Q: What is the target?

A: FliS, a flagellar export chaperone from Nocardioides. The site is a largely helical surface with an adjoining loop. Every structure and binding effect here is predicted, not measured.

Q: The target sequence is: MYSNPGYSNPGPRADARAAYLGNSVATASPAQLLIMLYERLVLDVRRGLEAQEQHRVGEAHQHLVHAQEIVLELRSSLDTDAWEGGPALASIYDFLHLQLIRANVKKDAELTRGCLALVEDLCATWRQAALAAAQAA

The starting binder, a nanobody, is: QVQLVESGGGLVQAGGSLRLSCVVSGSTSNYNVAGWYRQAPGKQRELVAAIYRSGIILYVDSVKGRFTISKDNAKKTVYLQMNSLKPEDTADYFCNLLNLRRPEDEVWGQGTQVTVSS

Co-folded model of the target and the binder:
């Protein structure tokens, strides 16, 4: 049975947690801030998509621009050399940032929906990694 | 060396308001997040609100809509406006500066006590 997190090498899940959180997983501040950034990113993209579907262009723009800012913060906080999966995660953030820009400029709900799915997966991955670290402590 | 000094705590009745201030001495260029934390007696210290250099603001659910974090870069001061205070908000409140890439360089203030009576 495939076990996740922490007991397999499936790419960014376990290793990305170590890259962001280091050995200080028991200290709540950095880990909690990372999860809260991801949760806010999901919310921004979801609200942006909802606004696009309702043709509320200004509201969609506000949410999607804020989402872009969060992706830039996540990217700037990543030490790509601290972890084997860091370069891959950096590429995902760069892709996501570009797609959020395109989704907003083109007013393209399908691009936004794709971004939402990706950020939901990233958020779930980090949430699971944080839970596993707390249980192992 | 960076030092943080909190002020503005005190005794207030439920429903009241307080504004906490955190004055930073020293260079802030190496820190990208400022935060307010609290610790009630017998409890672990918990995050309340954070503000990033970029302007991103985060709140925990228990204070959302009641508390507002802000900063004044010219005065090197981080604020926490606390409205609609509840007895559950009673705690020591601490200011923090953090560099997410170097969390070991985290800096804490000494704290300011907030007591909310019914």
């Amino acid at each position: 049975m495939y076990s996740n997190p922490g007991y397999s090498n499936p790419g960014p899940r376990a290793d990305a947690r170590a890259a962001y959180l280091g050995n200080s997983v028991a200290t709540a501040s950095p880990a909690q801030l990372l999860i809260m950034l991801y949760e806010r990113l999901v919310l921004d993209v979801r609200r942006g998509l909802e606004a696009q579907e309702q043709h509320r262009v200004g509201e969609a723009h506000q949410h999607l621009v804020h989402a872009q800012e969060i992706v830039l913060e996540l990217r700037s906080s990543l030490d790509t050399d601290a972890w084997e999966g860091g370069p891959a995660l950096a590429s995902i953030y760069d892709f996501l940032h570009l797609q959020l820009i395109r989704a907003n400029v083109k007013k393209d709900a399908e691009l936004t929906r794709g971004c939402l799915a990706l950020v939901e997966d990233l958020c779930a991955t980090w949430r699971q990694a944080a839970l596993a670290a707390a249980q192992a402590a | 060396q960076v030092q943080l000094v909190e002020s503005g705590g005190g005794l207030v009745q439920a429903g009241g308001s307080l504004r906490l201030s955190c004055v930073v001495s020293g260079s802030t260029s190496n820190y990208n997040v400022a935060g307010w934390y609290r610790q009630a007696p017998g409890k672990q210290r918990e995050l309340v609100a954070a503000i990033y250099r970029s302007g991103i603001i985060l709140y925990v659910d228990s204070v959302k809509g009641r508390f507002t974090i802000s900063k004044d870069n010219a005065k090197k001061t981080v604020y926490l406006q606390m409205n609609s205070l509840k007895p559950e908000d009673t705690a020591d409140y601490f200011c923090n500066l953090l560099n997410l890439r170097r969390p070991e360089d985290e800096v804490w203030g000494q704290g300011t006590q907030v007591t909310v009576s019914s």

Numbering each chain sequentially, where do they meet?

A: Binder framework residues Y37 and L47 meet target S29, Q32, L33 and M36. CDR1 and CDR2 cover target L37, I70 and E73, while CDR3 reaches target P30, S77 and D79.

Q: If the binder takes A to V at position 50, L to K at 58 and L to F at 100, do we lose affinity?

A: Yes, predicted affinity falls sharply, and no reliable pose emerges. Binder A50 grazes target L33, L58 rests on M36 and L37, and L100 on P30 and S77. Added charge or bulk may disrupt this packing, but no single substitution can be blamed.

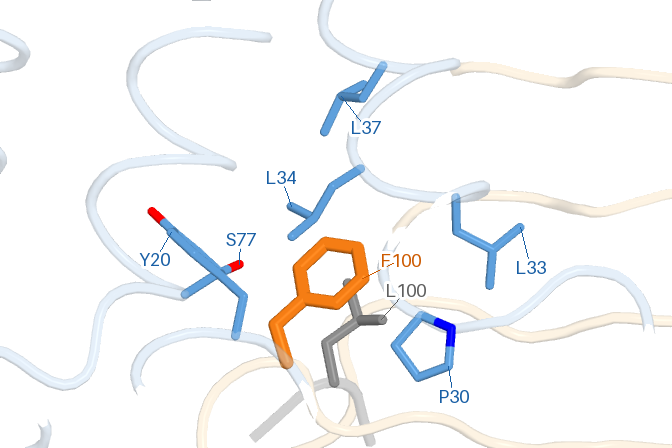
L to F at position 100 near target P30 and S77, with the old side chain gray, the new orange and target residues blue. Throughout, dashed lines are the polar contacts of just the one model drawn; the text counts only contacts that most of the models share.

Q: Is P to W at position 103 a gain or a loss?

A: A predicted loss. This CDR3 residue extends its contact from target P30 to Y20, L21, G22 and A31, but binder N32 loses its hydrogen bond to target E73. The large ring may disturb the fit elsewhere.

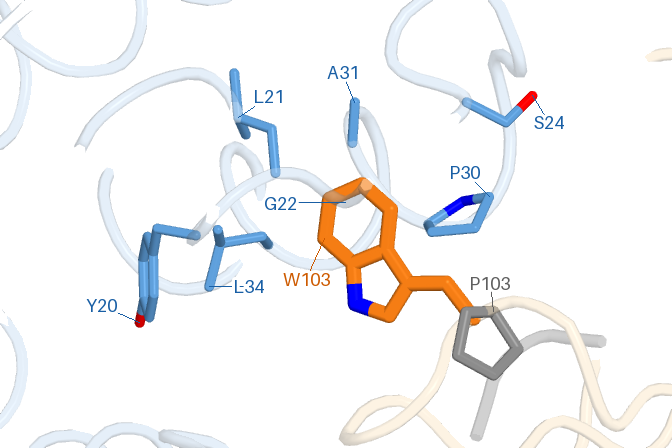
P to W at position 103, with target Y20, L21 and P30.

Q: Which way do Y to I at position 52, I to H at 56 and L to T at 100 push binding?

A: Steeply downward in the model, leaving no dependable pose. Binder Y52 and I56 normally cover target L37, I70 and E73. Losing the aromatic ring while making the other positions more polar probably weakens the packing.

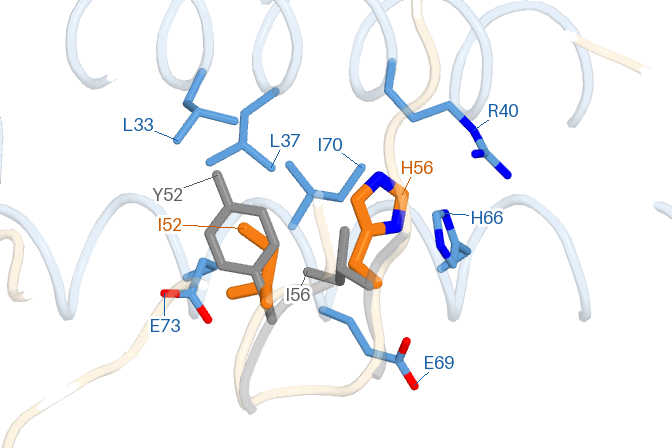
Y to I at position 52 and I to H at 56, overlaid on the earlier pose by target L37, I70 and E73.

Q: Does it bind better with Y to W at position 59, P to L at 103 and E to P at 106?

A: No, predictions are far worse and the pose is uncertain. Binder Y59 only brushes target M36, P103 touches P30, and E106 has no steady partner. Exchanging prolines might reshape CDR3, though the contacts don't settle it.

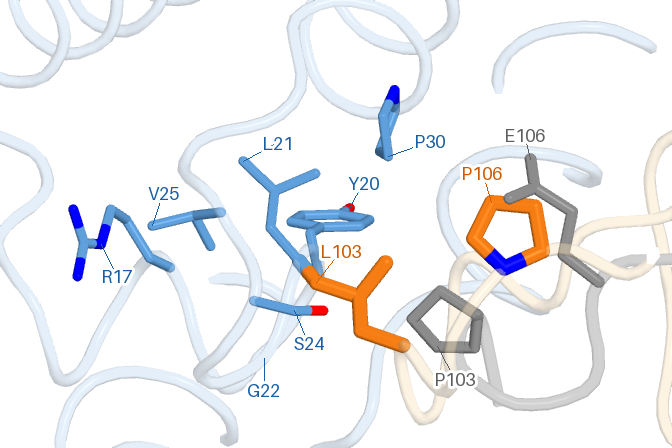
P to L at position 103 and E to P at 106, with target S24 and P30.

Q: With S to H at position 54, do we lose affinity?

A: Yes, modelled affinity falls. Serine in CDR2 hardly reaches target E73, whereas histidine hydrogen-bonds to it through side chain and backbone. However, binder N32 and I56 both lose their hold on E73, which may outweigh the new bonds.

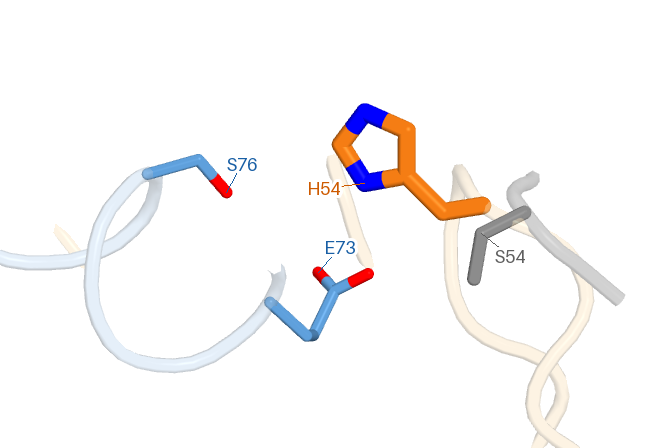
S to H at position 54, with target E73 and S76.

Q: Is V to A at position 33 a gain or a loss?

A: A predicted loss, without a trustworthy pose. Binder V33, in CDR1, only grazes target L33, so the contacts explain little. Valine may support the neighboring loops.

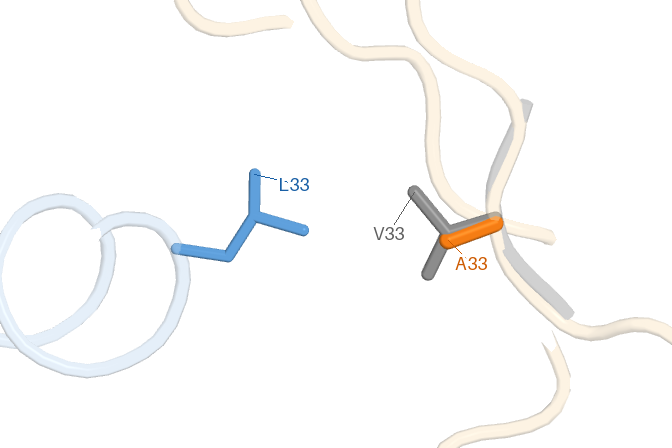
V to A at position 33, overlaid on the earlier pose beside target L33.

Q: In which direction does L to Q at position 98 push binding?

A: Upward, by prediction, making this the current lead. Leucine in CDR3 touches target P30. Glutamine keeps that contact, reaches L33 and hydrogen-bonds to S29, so its amide seems suited to this polar edge. Binder L47 and Y52 also gain hydrogen bonds, to target Q32 and the L33 backbone respectively.

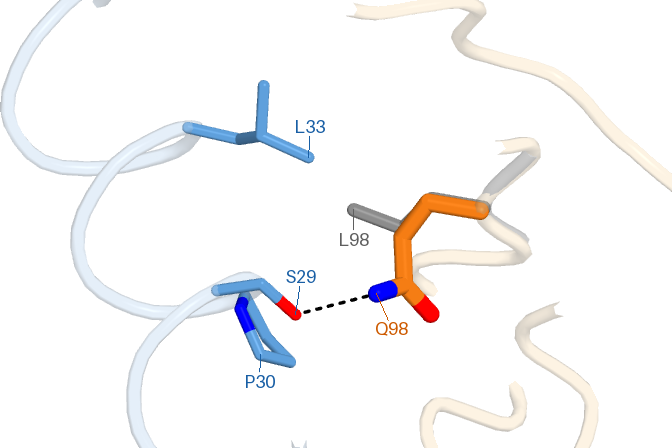
L to Q at position 98, with the old binder overlaid on the new pose by target S29, P30 and L33.

Q: Does it bind better with I to M at position 56, L to G at 58 and L to D at 100?

A: No, it is predicted to be much worse, with no convincing pose. In the current lead, binder L58 covers target M36, L37 and R40, and L100 covers P30, L33 and S77. Glycine removes a side chain, and aspartate brings charge to a largely nonpolar patch. Either could hurt, as could the methionine.

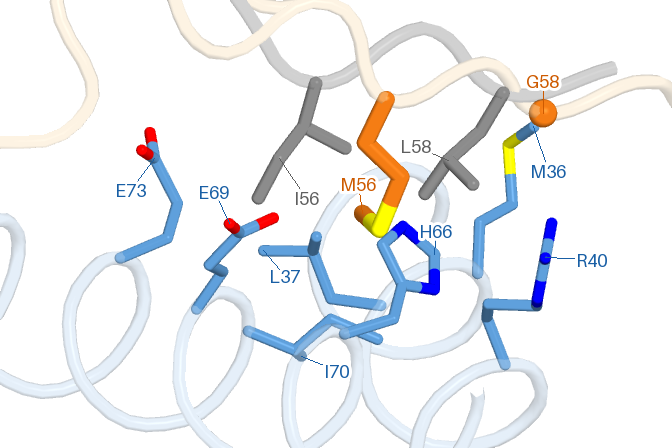
I to M at position 56 and L to G at 58, with target M36, L37 and I70.

Q: If we make only I to M at position 56, do we lose affinity?

A: Yes, computed affinity drops heavily. Isoleucine lies against target E69, I70 and E73, while methionine touches H66 and I70. Binder L47 also loses its bond to target Q32, and W108 its contact with S29. A branched, less flexible side chain seems to fit better.

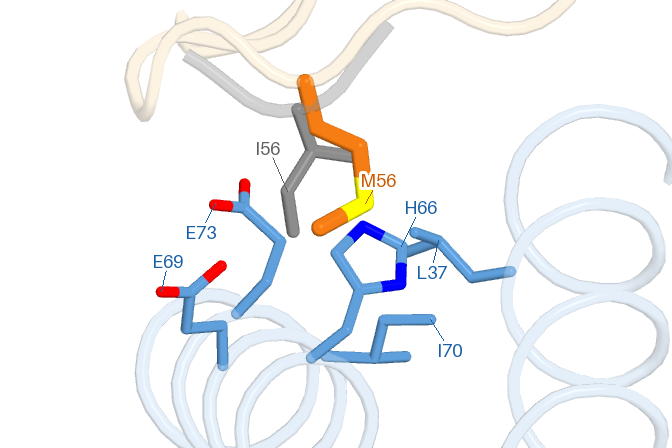
I to M at position 56, with target H66, E69, I70 and E73.

Q: Is R to K at position 101 a gain or a loss?

A: A predicted wash, so arginine stays in CDR3. It hydrogen-bonds to the backbone of target S76 and L78, whereas lysine lies along S77, L78 and D79. Either long, positive side chain seems acceptable near that acidic loop.

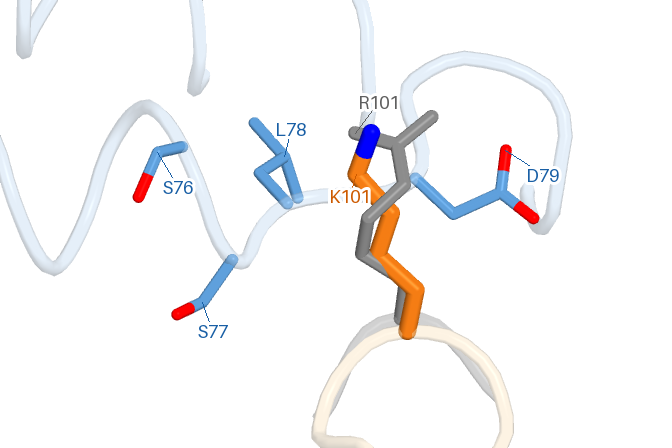
R to K at position 101, with target S76 through D79.

Q: Where does P to Q at position 103 push binding?

A: Nowhere much in the model, and proline stays. Both residues rest on target P30, suggesting the proline ring is not essential.

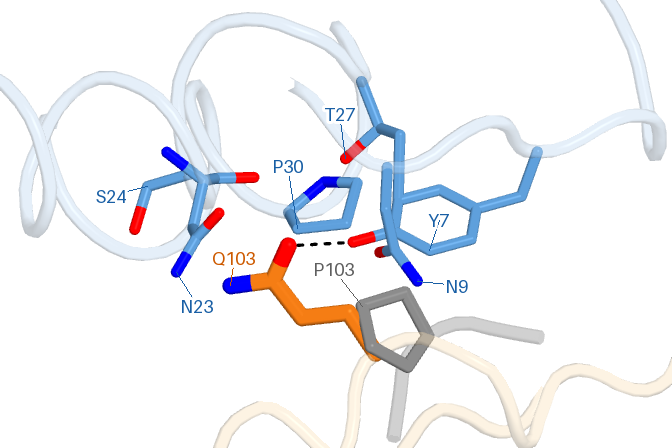
P to Q at position 103, with the old binder overlaid on the new pose by target S24 and P30.

Q: Does it bind better with I to V at position 56, L to F at 58 and Y to E at 59?

A: No, worse by prediction. Valine gives up target E73, phenylalanine keeps M36 but loses L37 and R40, and glutamate finds no steady partner. The pose shifts, pulling binder L47 off target Q32. Together they appear to loosen CDR2's fit, although binder S54 gains contact with target E73.

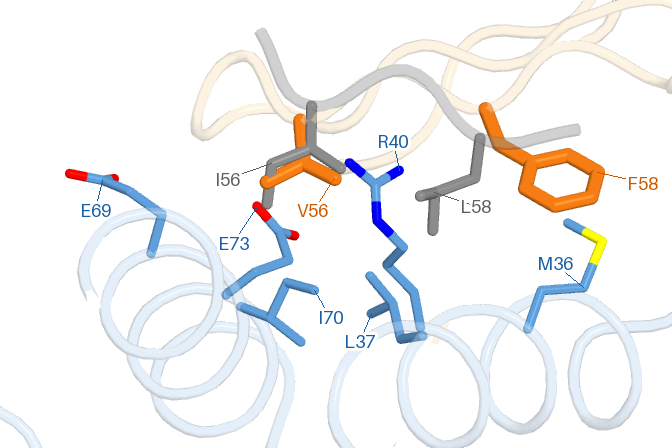
I to V at position 56 and L to F at 58, with target M36, L37 and I70.

Q: With E to D at position 106, do we lose affinity?

A: Yes, the predicted loss is large and the pose unresolved. In the current lead, this CDR3 glutamate hydrogen-bonds to target S29. Aspartate has the same charge but may be too short to reach.

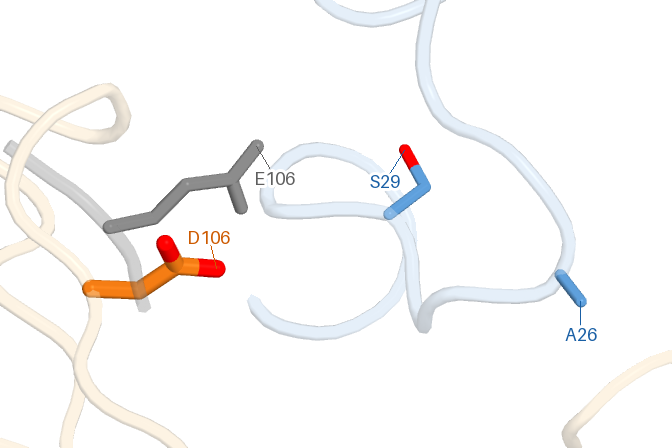
E to D at position 106, with target A26 and S29.

Q: Do V to Y at position 33, Y to R at 52 and L to Y at 100 add up to a gain or a loss?

A: A large predicted loss, with no credible pose. All three original residues contact target L33. Bulky rings and a new charge may crowd that hydrophobic center, though their effects cannot be separated.

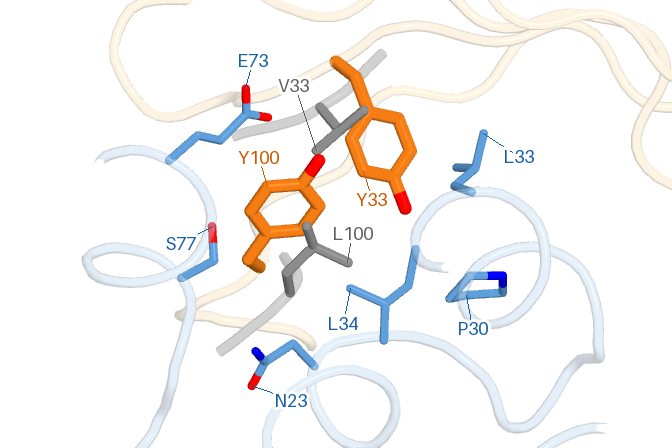
V to Y at position 33 and L to Y at 100, with target P30 and L33.

Q: Which way does Q to Y at position 98 push binding?

A: Far downward in the model. Tyrosine still touches target P30 and L33 but loses the S29 hydrogen bond. Binder L100 comes off target P30 and L33, and P103 off P30, suggesting the ring displaces its CDR3 neighbors.

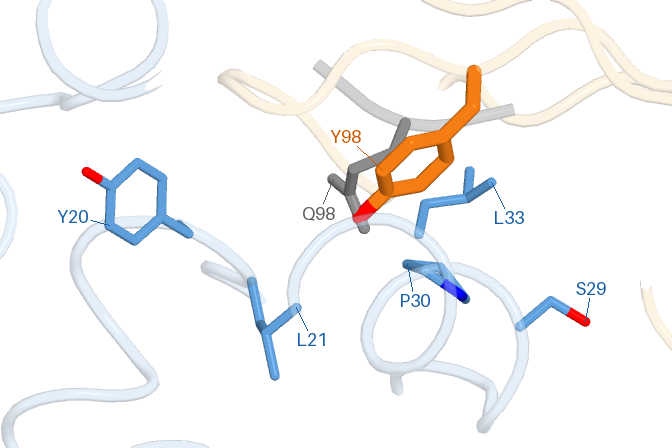
Q to Y at position 98, with target S29, P30 and L33.

Q: Does it bind better with Y to F at position 52?

A: Yes, it is predicted to, and this design becomes the current lead. The ring stays on target L37 and E73 while the hydrogen bond to the L33 backbone disappears, and binder V60 gains contact with target M36. Burying the hydroxyl may cost more than its bond repays.

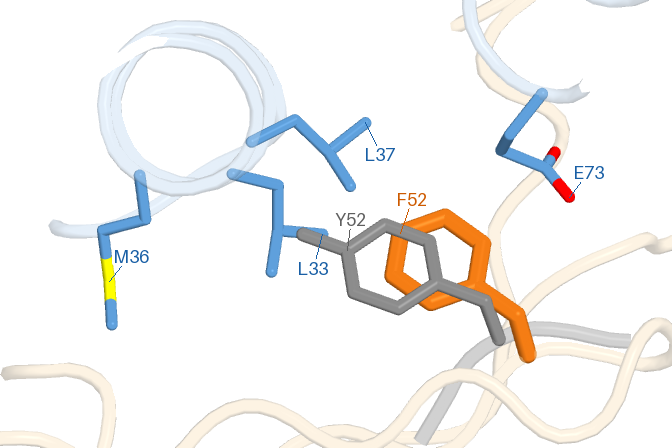
Y to F at position 52, with target L33, L37 and E73.

Q: If we make P to Q at position 103 in this lead, do we lose affinity?

A: No, predicted affinity holds, and the current lead stands. Proline here touches target Y20, L21 and P30, and glutamine only P30, so the extra contacts seem to matter little.

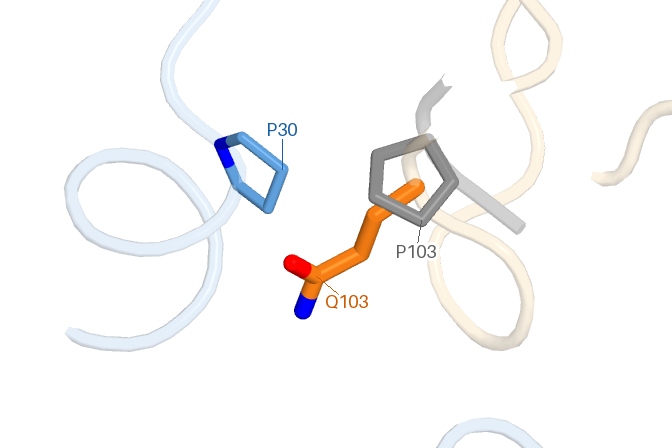
P to Q at position 103, with the old binder overlaid on the new pose by target P30.

Q: Is combining N to S at position 32, L to M at 100 and P to Q at 103 a gain or a loss?

A: A predicted gain, and all three are kept. Serine gives up the hydrogen bond to target E73, methionine trades P30 for S77 while keeping L33, and glutamine hydrogen-bonds to S24. The pose shifts, and binder Y37 gains a bond to target S29. Glutamine alone is neutral, so the benefit probably needs one or both of the other substitutions.

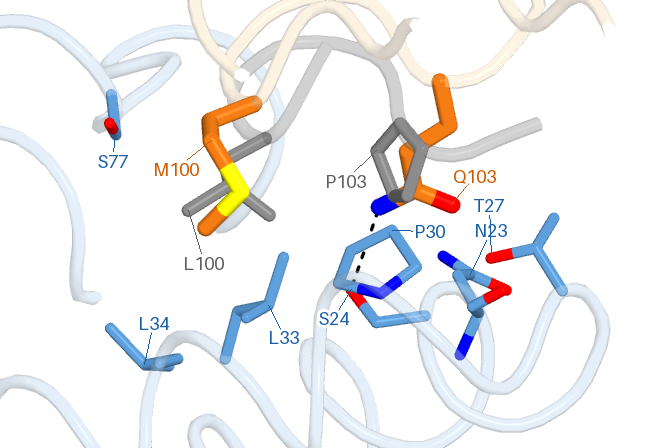
L to M at position 100 and P to Q at 103, with target S24, P30, L33 and S77.

Q: Which design is best overall?

A: That last one, predicted to bind far better than the start, with a confidently modelled interface. It carries S32, F52, Q98, M100 and Q103.

Its sequence is: QVQLVESGGGLVQAGGSLRLSCVVSGSTSNYSVAGWYRQAPGKQRELVAAIFRSGIILYVDSVKGRFTISKDNAKKTVYLQMNSLKPEDTADYFCNLQNMRRQEDEVWGQGTQVTVSS

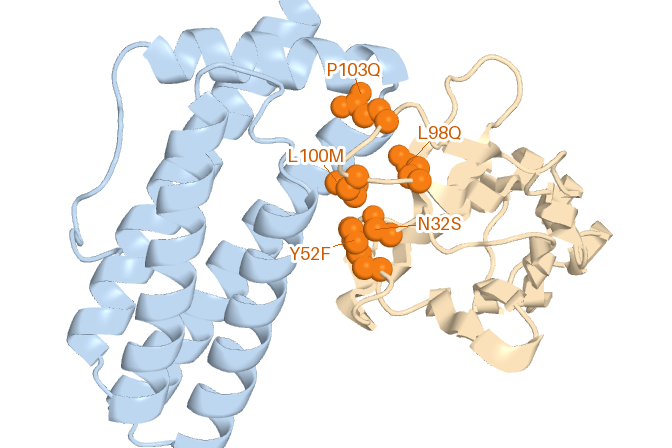
The final complex, target pale blue and binder pale orange, with side chains that differ from the start as orange spheres.

Q: What does this target want from a binder?

A: The predictions favor nonpolar cover over target L33, M36, L37 and I70, supplied by binder V33, L47, F52, branched I56, L58 and M100. Around that they favor polar partners: binder Y37 and Q103 for target S29 and S24, S54 for E73, and arginine or lysine at 101 near D79. Glutamine at 98 and glutamate at 106 are preferred, though neither shows a steady contact in the final pose.

They disfavor large rings at 54, 98 and 103, methionine at 56, and shortening 33 or 106. Charge at 52, 58 or 100 also looks risky, although that evidence comes only from combined substitutions.